# Reading a minibinder's interface with a DUF4411 protein

The starting design is a 64-residue minibinder whose two helices lie against a largely helical site on its target, a DUF4411 domain-containing protein from Microbacteriaceae.

Target sequence: MYSVDTSVLITAWRDHYWPDVFPGFWDRFNDAVDAGVLQAIDPVKGELTKRDDAVAAWAKARPHFFVPLDTDIQAATTDVLSTHPGLITQGGKRSTVDPFVIGLGIARGFPVVTYEKASNSTVKPHIPNVCNDKGHPVMGMEQLARALGWQF

Starting design: MTKEEQIKKIKKKITGEILLIKLASEYYEDSKDDSEYAERAKKLLVSGSKIRIKELKKDLKKLQ

Structure prediction before any mutation:
Amino acid sequence: MYSVDTSVLITAWRDHYWPDVFPGFWDRFNDAVDAGVLQAIDPVKGELTKRDDAVAAWAKARPHFFVPLDTDIQAATTDVLSTHPGLITQGGKRSTVDPFVIGLGIARGFPVVTYEKASNSTVKPHIPNVCNDKGHPVMGMEQLARALGWQF
Amino acid sequence: MTKEEQIKKIKKKITGEILLIKLASEYYEDSKDDSEYAERAKKLLVSGSKIRIKELKKDLKKLQ
């Protein structure tokens, strides 16, 4: 099972796998969501539904994709923030959900999936930096597709 | 682990809980999700962190 971040949906939908051109990708992705293989922490739902668009409609149709926050996930998220406060310390970043995405992955033993790349900055880490520092599995979309054996 | 290392670790945990309270308050208040679920999730996050901070401060006092 995998913890996916907001970029997995937004970047896949808008930039890489346009649904009218790549219906086969979304068939595979949606099957994995329906099987419980792909999961997103509940704050990701808030990010996906900021606009009343096709991505929001997709998210609202799939309440089973979103994992509710519990005490174990909260504890893992605070551990992430205690070791990597740079995830949220910049002013003006009021809506990042990255600590919760990593927190779900750690609490459940789920690899994290993201389009983010590791940062070269020593001050502002990205999801891959945090996962690598903690020895927690992290991958991109291509690695996920290979791990699940997708052909489309 | 030395006493100084234990103190630093507890202080980092307290900082993480404070940051979680900030993040949870900003996210759920700004999301415009007024559902009963969102309110319960916010309450769980904030009150849970406050309880843990209190316990961590007790642990810190024992070491100082």

On the binder's first helix, Leu19, Leu20 and Leu23 cover a target surface that includes Leu81, Ile88 and Phe100, while Tyr27 reaches target Pro43 and Val97. On the second helix, Leu45 and Ser49 meet target Gln74. Every structure and binding effect described here is computed, not observed in an experiment.

Each trial alters the best design so far, and every change is to the binder.

## Trial 1: p.Glu26Arg

Problem: Binder Glu26, on the first helix, grazes target Arg94. What does reversing its charge do?

Solution: The predicted effect is neutral, and the starting design stays. Arg26 brushes target Ile88 and Thr96. Binder Leu23 gains contact with target Thr96, while binder Asp30 loses its salt bridge to target Arg94. These shifts may offset each other.

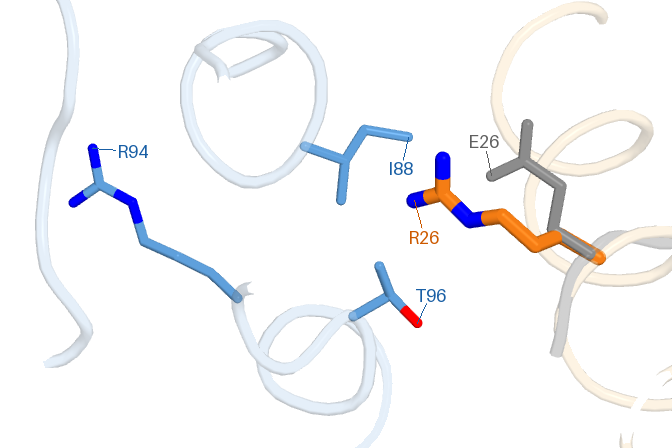
p.Glu26Arg near target Ile88, Arg94 and Thr96, with the old side chain gray, the new one orange and target residues blue. Dashes in these pictures mark polar contacts in a single prediction; a bond that most other predictions lack is treated as absent in the text.

## Trial 2: p.Leu19Glu

Problem: Binder Leu19 rests against target Leu81, Pro85 and Ile88. How does glutamate fare there?

Solution: The predicted effect is strongly negative, with no reliable bound arrangement, so the change is dropped. These target side chains are nonpolar and probably offer a carboxylate nothing in return for the water it must shed.

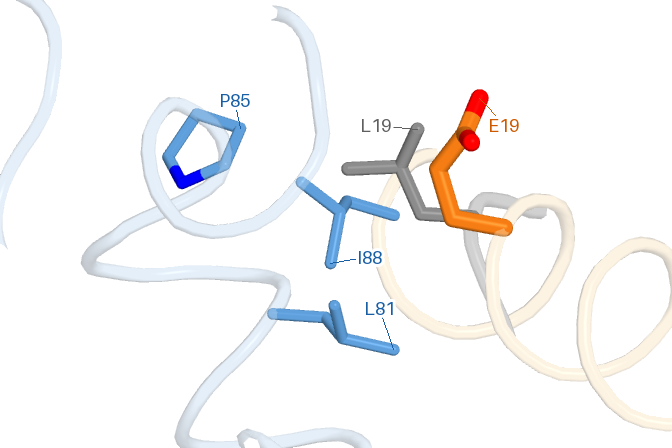
p.Leu19Glu beside target Leu81, Pro85 and Ile88.

## Trial 3: p.Gly16Phe + p.Glu17Ser

Problem: Binder Gly16 skims target Thr78, Leu81 and Ser82, and binder Glu17 leans on target Thr78. What happens when one grows and the other shrinks?

Solution: The pair has a large negative predicted effect and is discarded. The model cannot place the binder with confidence. A ring may not fit where glycine lets the helix approach closely, but this trial cannot separate the two changes.

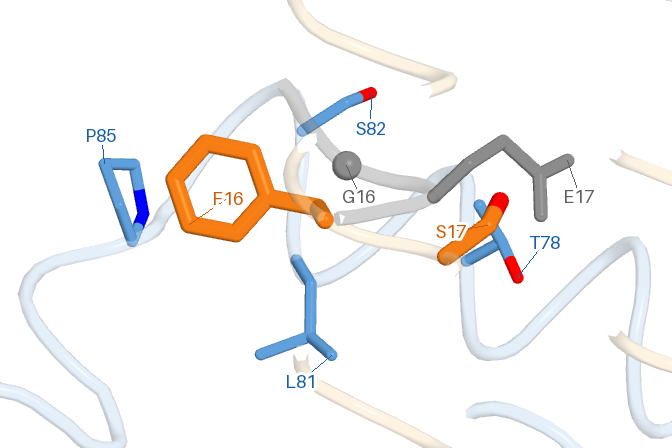
p.Gly16Phe + p.Glu17Ser with target Thr78, Leu81, Ser82 and Pro85.

## Trial 4: p.Ala41Thr

Problem: Binder Ala41, on the second helix, has no lasting contact with the target. Does threonine make a difference?

Solution: It does: the predicted effect is positive, and Thr41 is carried forward. It only brushes target Leu69, but contacts shift elsewhere. Binder Leu19 reaches target Thr89, binder Tyr27 meets target Gly46, and binder Tyr28 hydrogen-bonds to target Asp42. Binder Asp30 and Tyr37 let go of target Arg94 and Pro68, respectively. The benefit may come from a small reseating of the whole binder.

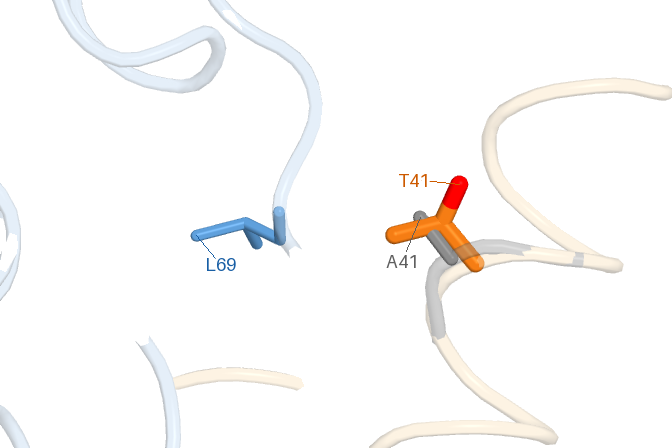
p.Ala41Thr next to target Leu69.

## Trial 5: p.Thr41Asn + p.Leu45Met

Problem: Binder Thr41 lightly touches target Leu69. Binder Leu45 lies against target Leu69 and Gln74, with a backbone hydrogen bond to the latter. What do asparagine and methionine bring?

Solution: Together their predicted effect is negative, and neither is kept. Met45 preserves leucine's contacts, but Asn41 makes no stable ones. Binder Leu19 leaves target Thr89, and binder Tyr27 loses hydrogen bonds to the target backbone at Pro43 and Gly46. Either change could have disturbed the seating.

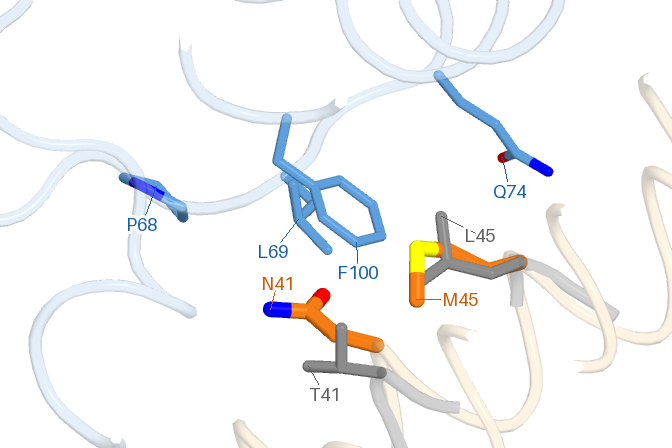
p.Thr41Asn + p.Leu45Met with target Pro68, Leu69, Gln74 and Phe100.

## Trial 6: p.Gly16Arg

Problem: Binder Gly16 sits just within reach of target Thr78, Leu81 and Ser82. What follows from a long, charged side chain here?

Solution: A sharply negative predicted effect rules it out, and no dependable complex emerges. Arginine and the earlier phenylalanine differ in chemistry but share bulk, which suggests there is little room between these helices.

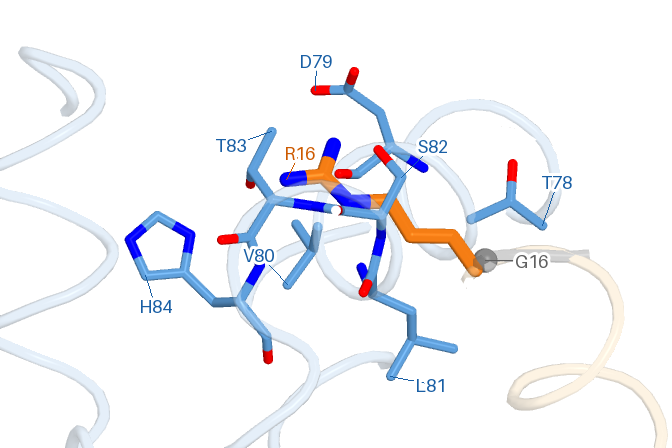
p.Gly16Arg, laid onto the earlier design's pose, with target residues Thr78 through His84.

## Trial 7: p.Glu17Asn

Problem: Binder Glu17 contacts target Thr78. How does a shorter, uncharged side chain compare?

Solution: The predicted effect is negligible, so Glu17 stays. Asn17 still touches target Thr78, and binder Lys12 gains a backbone hydrogen bond with target Ser82. A negative charge appears unnecessary here.

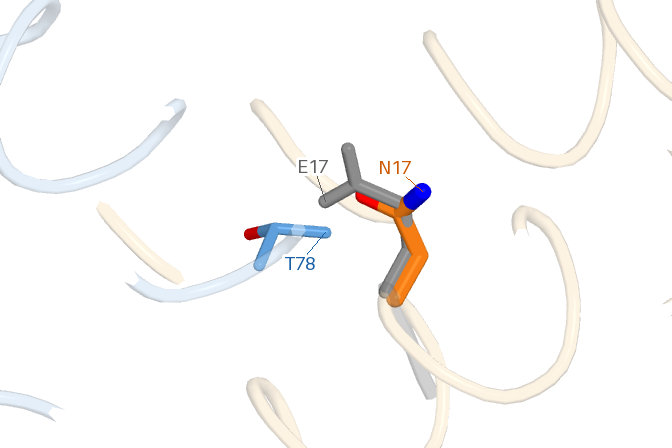
p.Glu17Asn beside target Thr78.

## Trial 8: p.Leu23Asp

Problem: Binder Leu23 now nestles against target Thr96, Pro99 and Phe100. What does aspartate do in its place?

Solution: The model finds a heavily negative predicted effect and no trustworthy placement, so Leu23 remains. Aspartate likely removes hydrophobic contact while pressing a charge against the proline and phenylalanine rings.

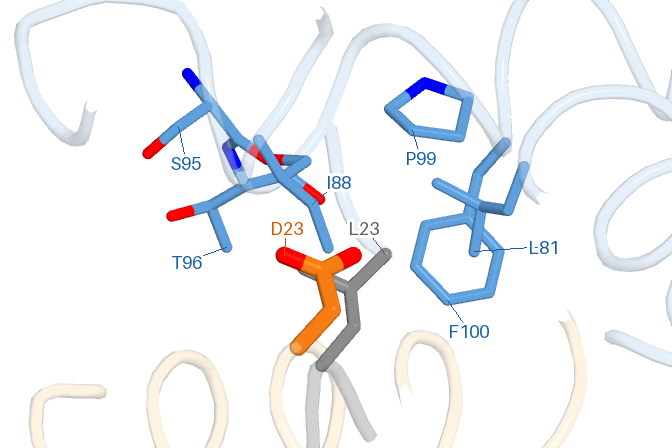
p.Leu23Asp among target Leu81, Ile88, Ser95, Thr96, Pro99 and Phe100.

## Trial 9: p.Glu17Gln + p.Leu19Phe

Problem: Binder Glu17 touches target Thr78, while binder Leu19 fits against target Leu81, Pro85, Ile88 and Thr89. What comes of an amide and an aromatic ring?

Solution: The predicted effect is again strongly negative, leaving the binding arrangement uncertain, and both changes are dropped. Since position 17 accepted asparagine, crowding by Phe19 is the likelier cause, although neither change is tested alone.

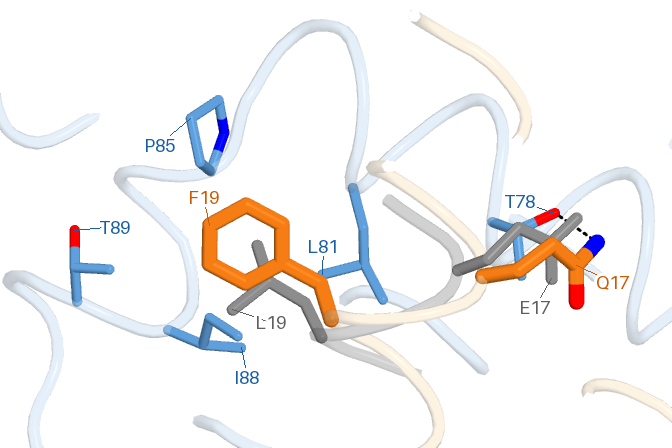
p.Glu17Gln + p.Leu19Phe with target Thr78, Leu81, Pro85, Ile88 and Thr89.

## Trial 10: p.Glu17Lys

Problem: Binder Glu17 still lies against target Thr78. How does a positive charge fare?

Solution: Lysine is set aside, as its predicted effect is negative. It keeps the contact with target Thr78 and even hydrogen-bonds to it. However, binder Leu19, Leu20 and Tyr28 lose their respective links to target Thr89, Gln74 and Asp42. The local gain seems to cost a better fit elsewhere.

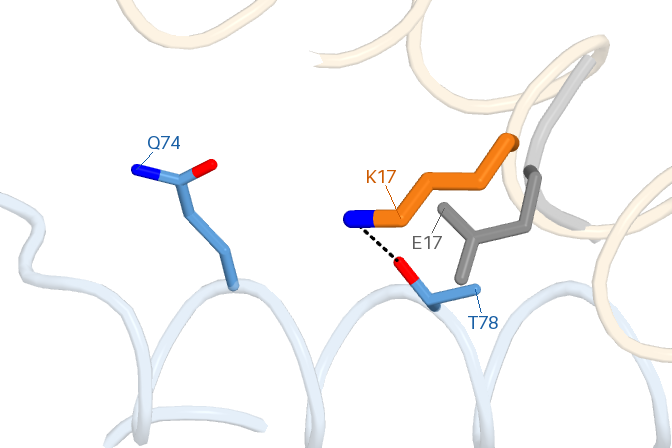
p.Glu17Lys near target Gln74 and Thr78.

## Trial 11: p.Ser49Trp

Problem: Binder Ser49 hydrogen-bonds to target Gln74. What happens with tryptophan?

Solution: The predicted effect is negative by a wide margin, and Ser49 is retained. No convincing complex is modelled. The large indole ring probably crowds the target while removing serine's well-placed hydroxyl.

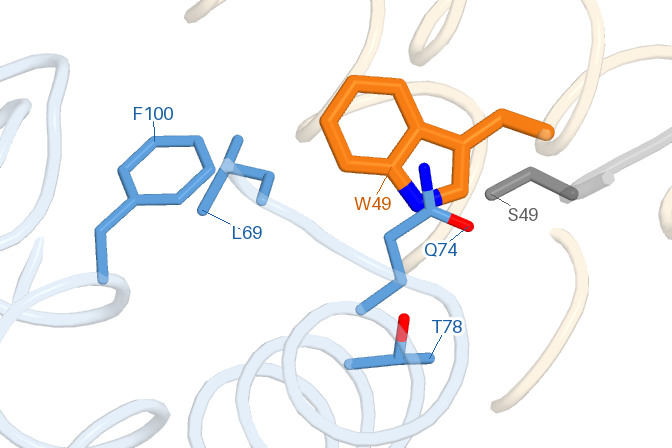
p.Ser49Trp with target Leu69, Gln74, Thr78 and Phe100.

## Trial 12: p.Leu45Ile

Problem: Binder Leu45 touches target Leu69 and Gln74 and makes a backbone hydrogen bond with that glutamine. Does moving the side chain's branch matter?

Solution: Hardly: the predicted effect is neutral, and Leu45 stays. Ile45 keeps both neighbors but loses the hydrogen bond. Binder Leu23 and Tyr27 gain contacts along target Ser95 to Val97, while Tyr27 gives up its earlier hydrogen bonds and binder Leu20 leaves target Leu81. The two arrangements seem comparable.

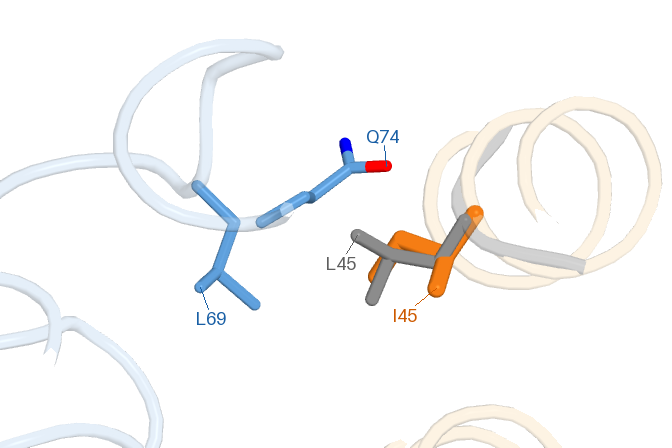
p.Leu45Ile against target Leu69 and Gln74.

## Trial 13: p.Gly48Asn

Problem: Binder Gly48, on the second helix, only just reaches target Gln74. What does adding an amide side chain do?

Solution: The predicted effect is strongly positive, and Asn48 joins Thr41 in the best design so far. It hydrogen-bonds to target Gln74. Amides can both donate and accept hydrogen bonds, so asparagine suits a glutamine partner, and this new link plausibly explains the gain.

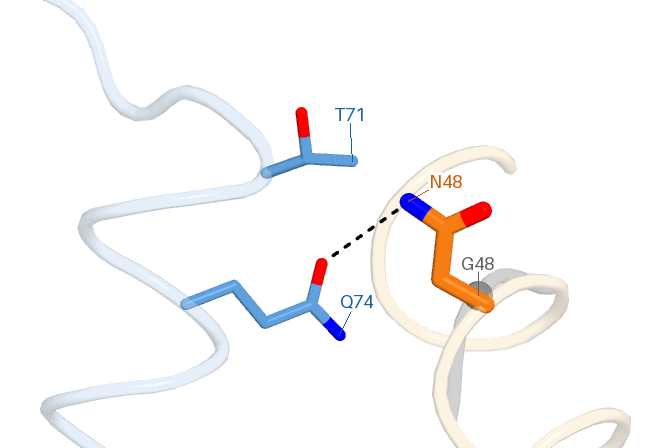
p.Gly48Asn near target Thr71 and Gln74.

## Trial 14: p.Leu19Ile

Problem: Binder Leu19 currently contacts target Leu81, Pro85 and Ile88. How does its isomer compare?

Solution: With an essentially neutral predicted effect, the change is not adopted. Ile19 holds target Leu81 and Ile88 but misses Pro85, and binder Leu20 and Leu23 slip off target Leu81 and Pro99, respectively. Similar size and hydrophobicity apparently suffice.

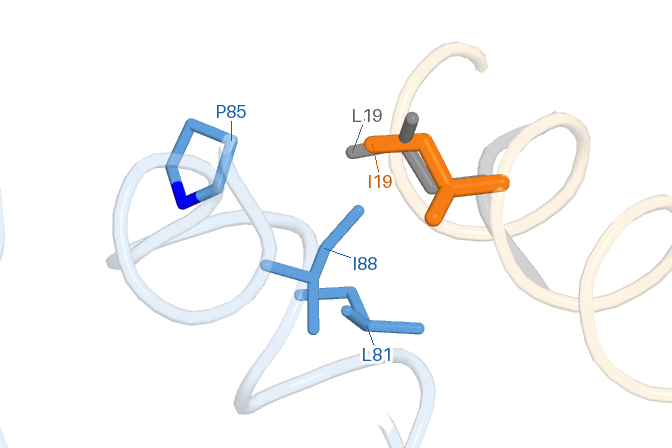
p.Leu19Ile beside target Leu81, Pro85 and Ile88.

## Trial 15: p.Leu19Ile + p.Tyr27Ala

Problem: Binder Leu19 has the same neighbors. Binder Tyr27 now lies against target Pro43, Thr96, Val97 and Phe100, and hydrogen-bonds to the target backbone from Ser95 to Val97. What happens with isoleucine at 19 and alanine at 27?

Solution: The predicted effect is close to nil, and neither change is kept. Ile19 behaves as before, and Ala27 touches only target Pro43. Binder Leu23, Tyr28 and Arg52 pick up target Thr96, Pro43 and Gln74, respectively, perhaps compensating. Despite its many contacts, tyrosine appears dispensable here.

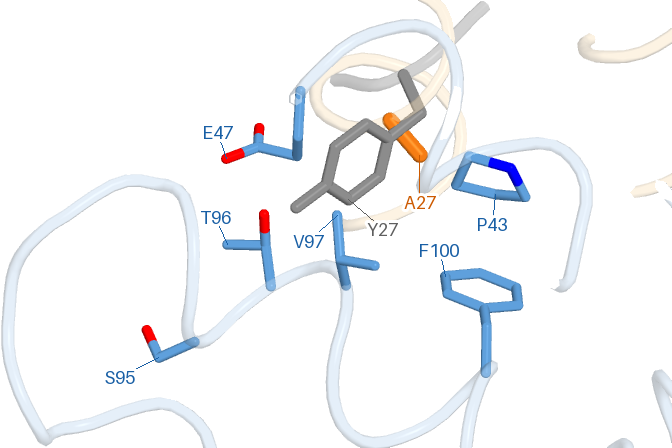
p.Tyr27Ala with target Pro43, Glu47, Ser95, Thr96, Val97 and Phe100.

## Trial 16: p.Leu20Phe + p.Tyr27Phe

Problem: Binder Leu20 sits among target Gln74, Thr77, Thr78, Leu81 and Phe100. Binder Tyr27 touches target Pro43, Thr96, Val97 and Phe100 and hydrogen-bonds to nearby backbone. How does phenylalanine fare at both?

Solution: The pair's predicted effect is positive, and both are kept. Phe20 retains leucine's neighbors and adds target Leu69. Phe27 loses the hydrogen bonds but keeps the packing, extending it to target Glu47 and Ser95. Binder Tyr28 also settles against target Asp42 and Pro43. Fuller packing may explain the gain, though neither change can be credited alone.

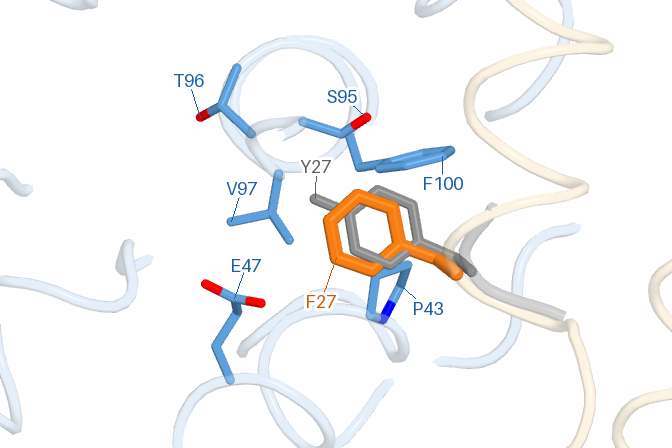
p.Tyr27Phe with target Pro43, Glu47, Ser95, Thr96, Val97 and Phe100.

## The final design

The best design overall carries p.Leu20Phe + p.Tyr27Phe + p.Ala41Thr + p.Gly48Asn. Its interface is modelled with confidence, and the predicted effect relative to the start is strongly positive.

Final design: MTKEEQIKKIKKKITGEILFIKLASEFYEDSKDDSEYAERTKKLLVSNSKIRIKELKKDLKKLQ

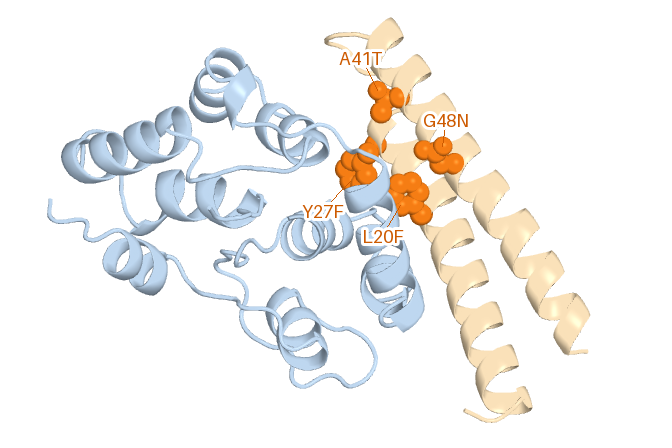
The final complex, with the target pale blue, the binder pale orange and side chains that differ from the start as orange spheres.

## What this target wants from a binder

The predictions favor a hydrophobic first-helix face over target Leu81, Ile88, Pro99 and Phe100. That means leucine or isoleucine at binder position 19 and leucine at 23. Phenylalanines at 20 and 27 are favored as a pair, and tyrosine's hydrogen bonds at 27 appear optional.

On the second helix, the predictions favor small polar partners for target Gln74, namely Asn48 and Ser49, alongside leucine or isoleucine at 45 and threonine at 41. Binder Tyr28 and Tyr37 hydrogen-bond to target Asp42 in the final model, and binder Glu26 to target Ser95, though the value of those bonds is untested.

The predictions argue against acidic side chains at binder positions 19 and 23, lysine at 17, and bulk at 16, 49 and possibly 19. They favor leaving glycine at 16, where the helices appear to meet too closely for a large side chain.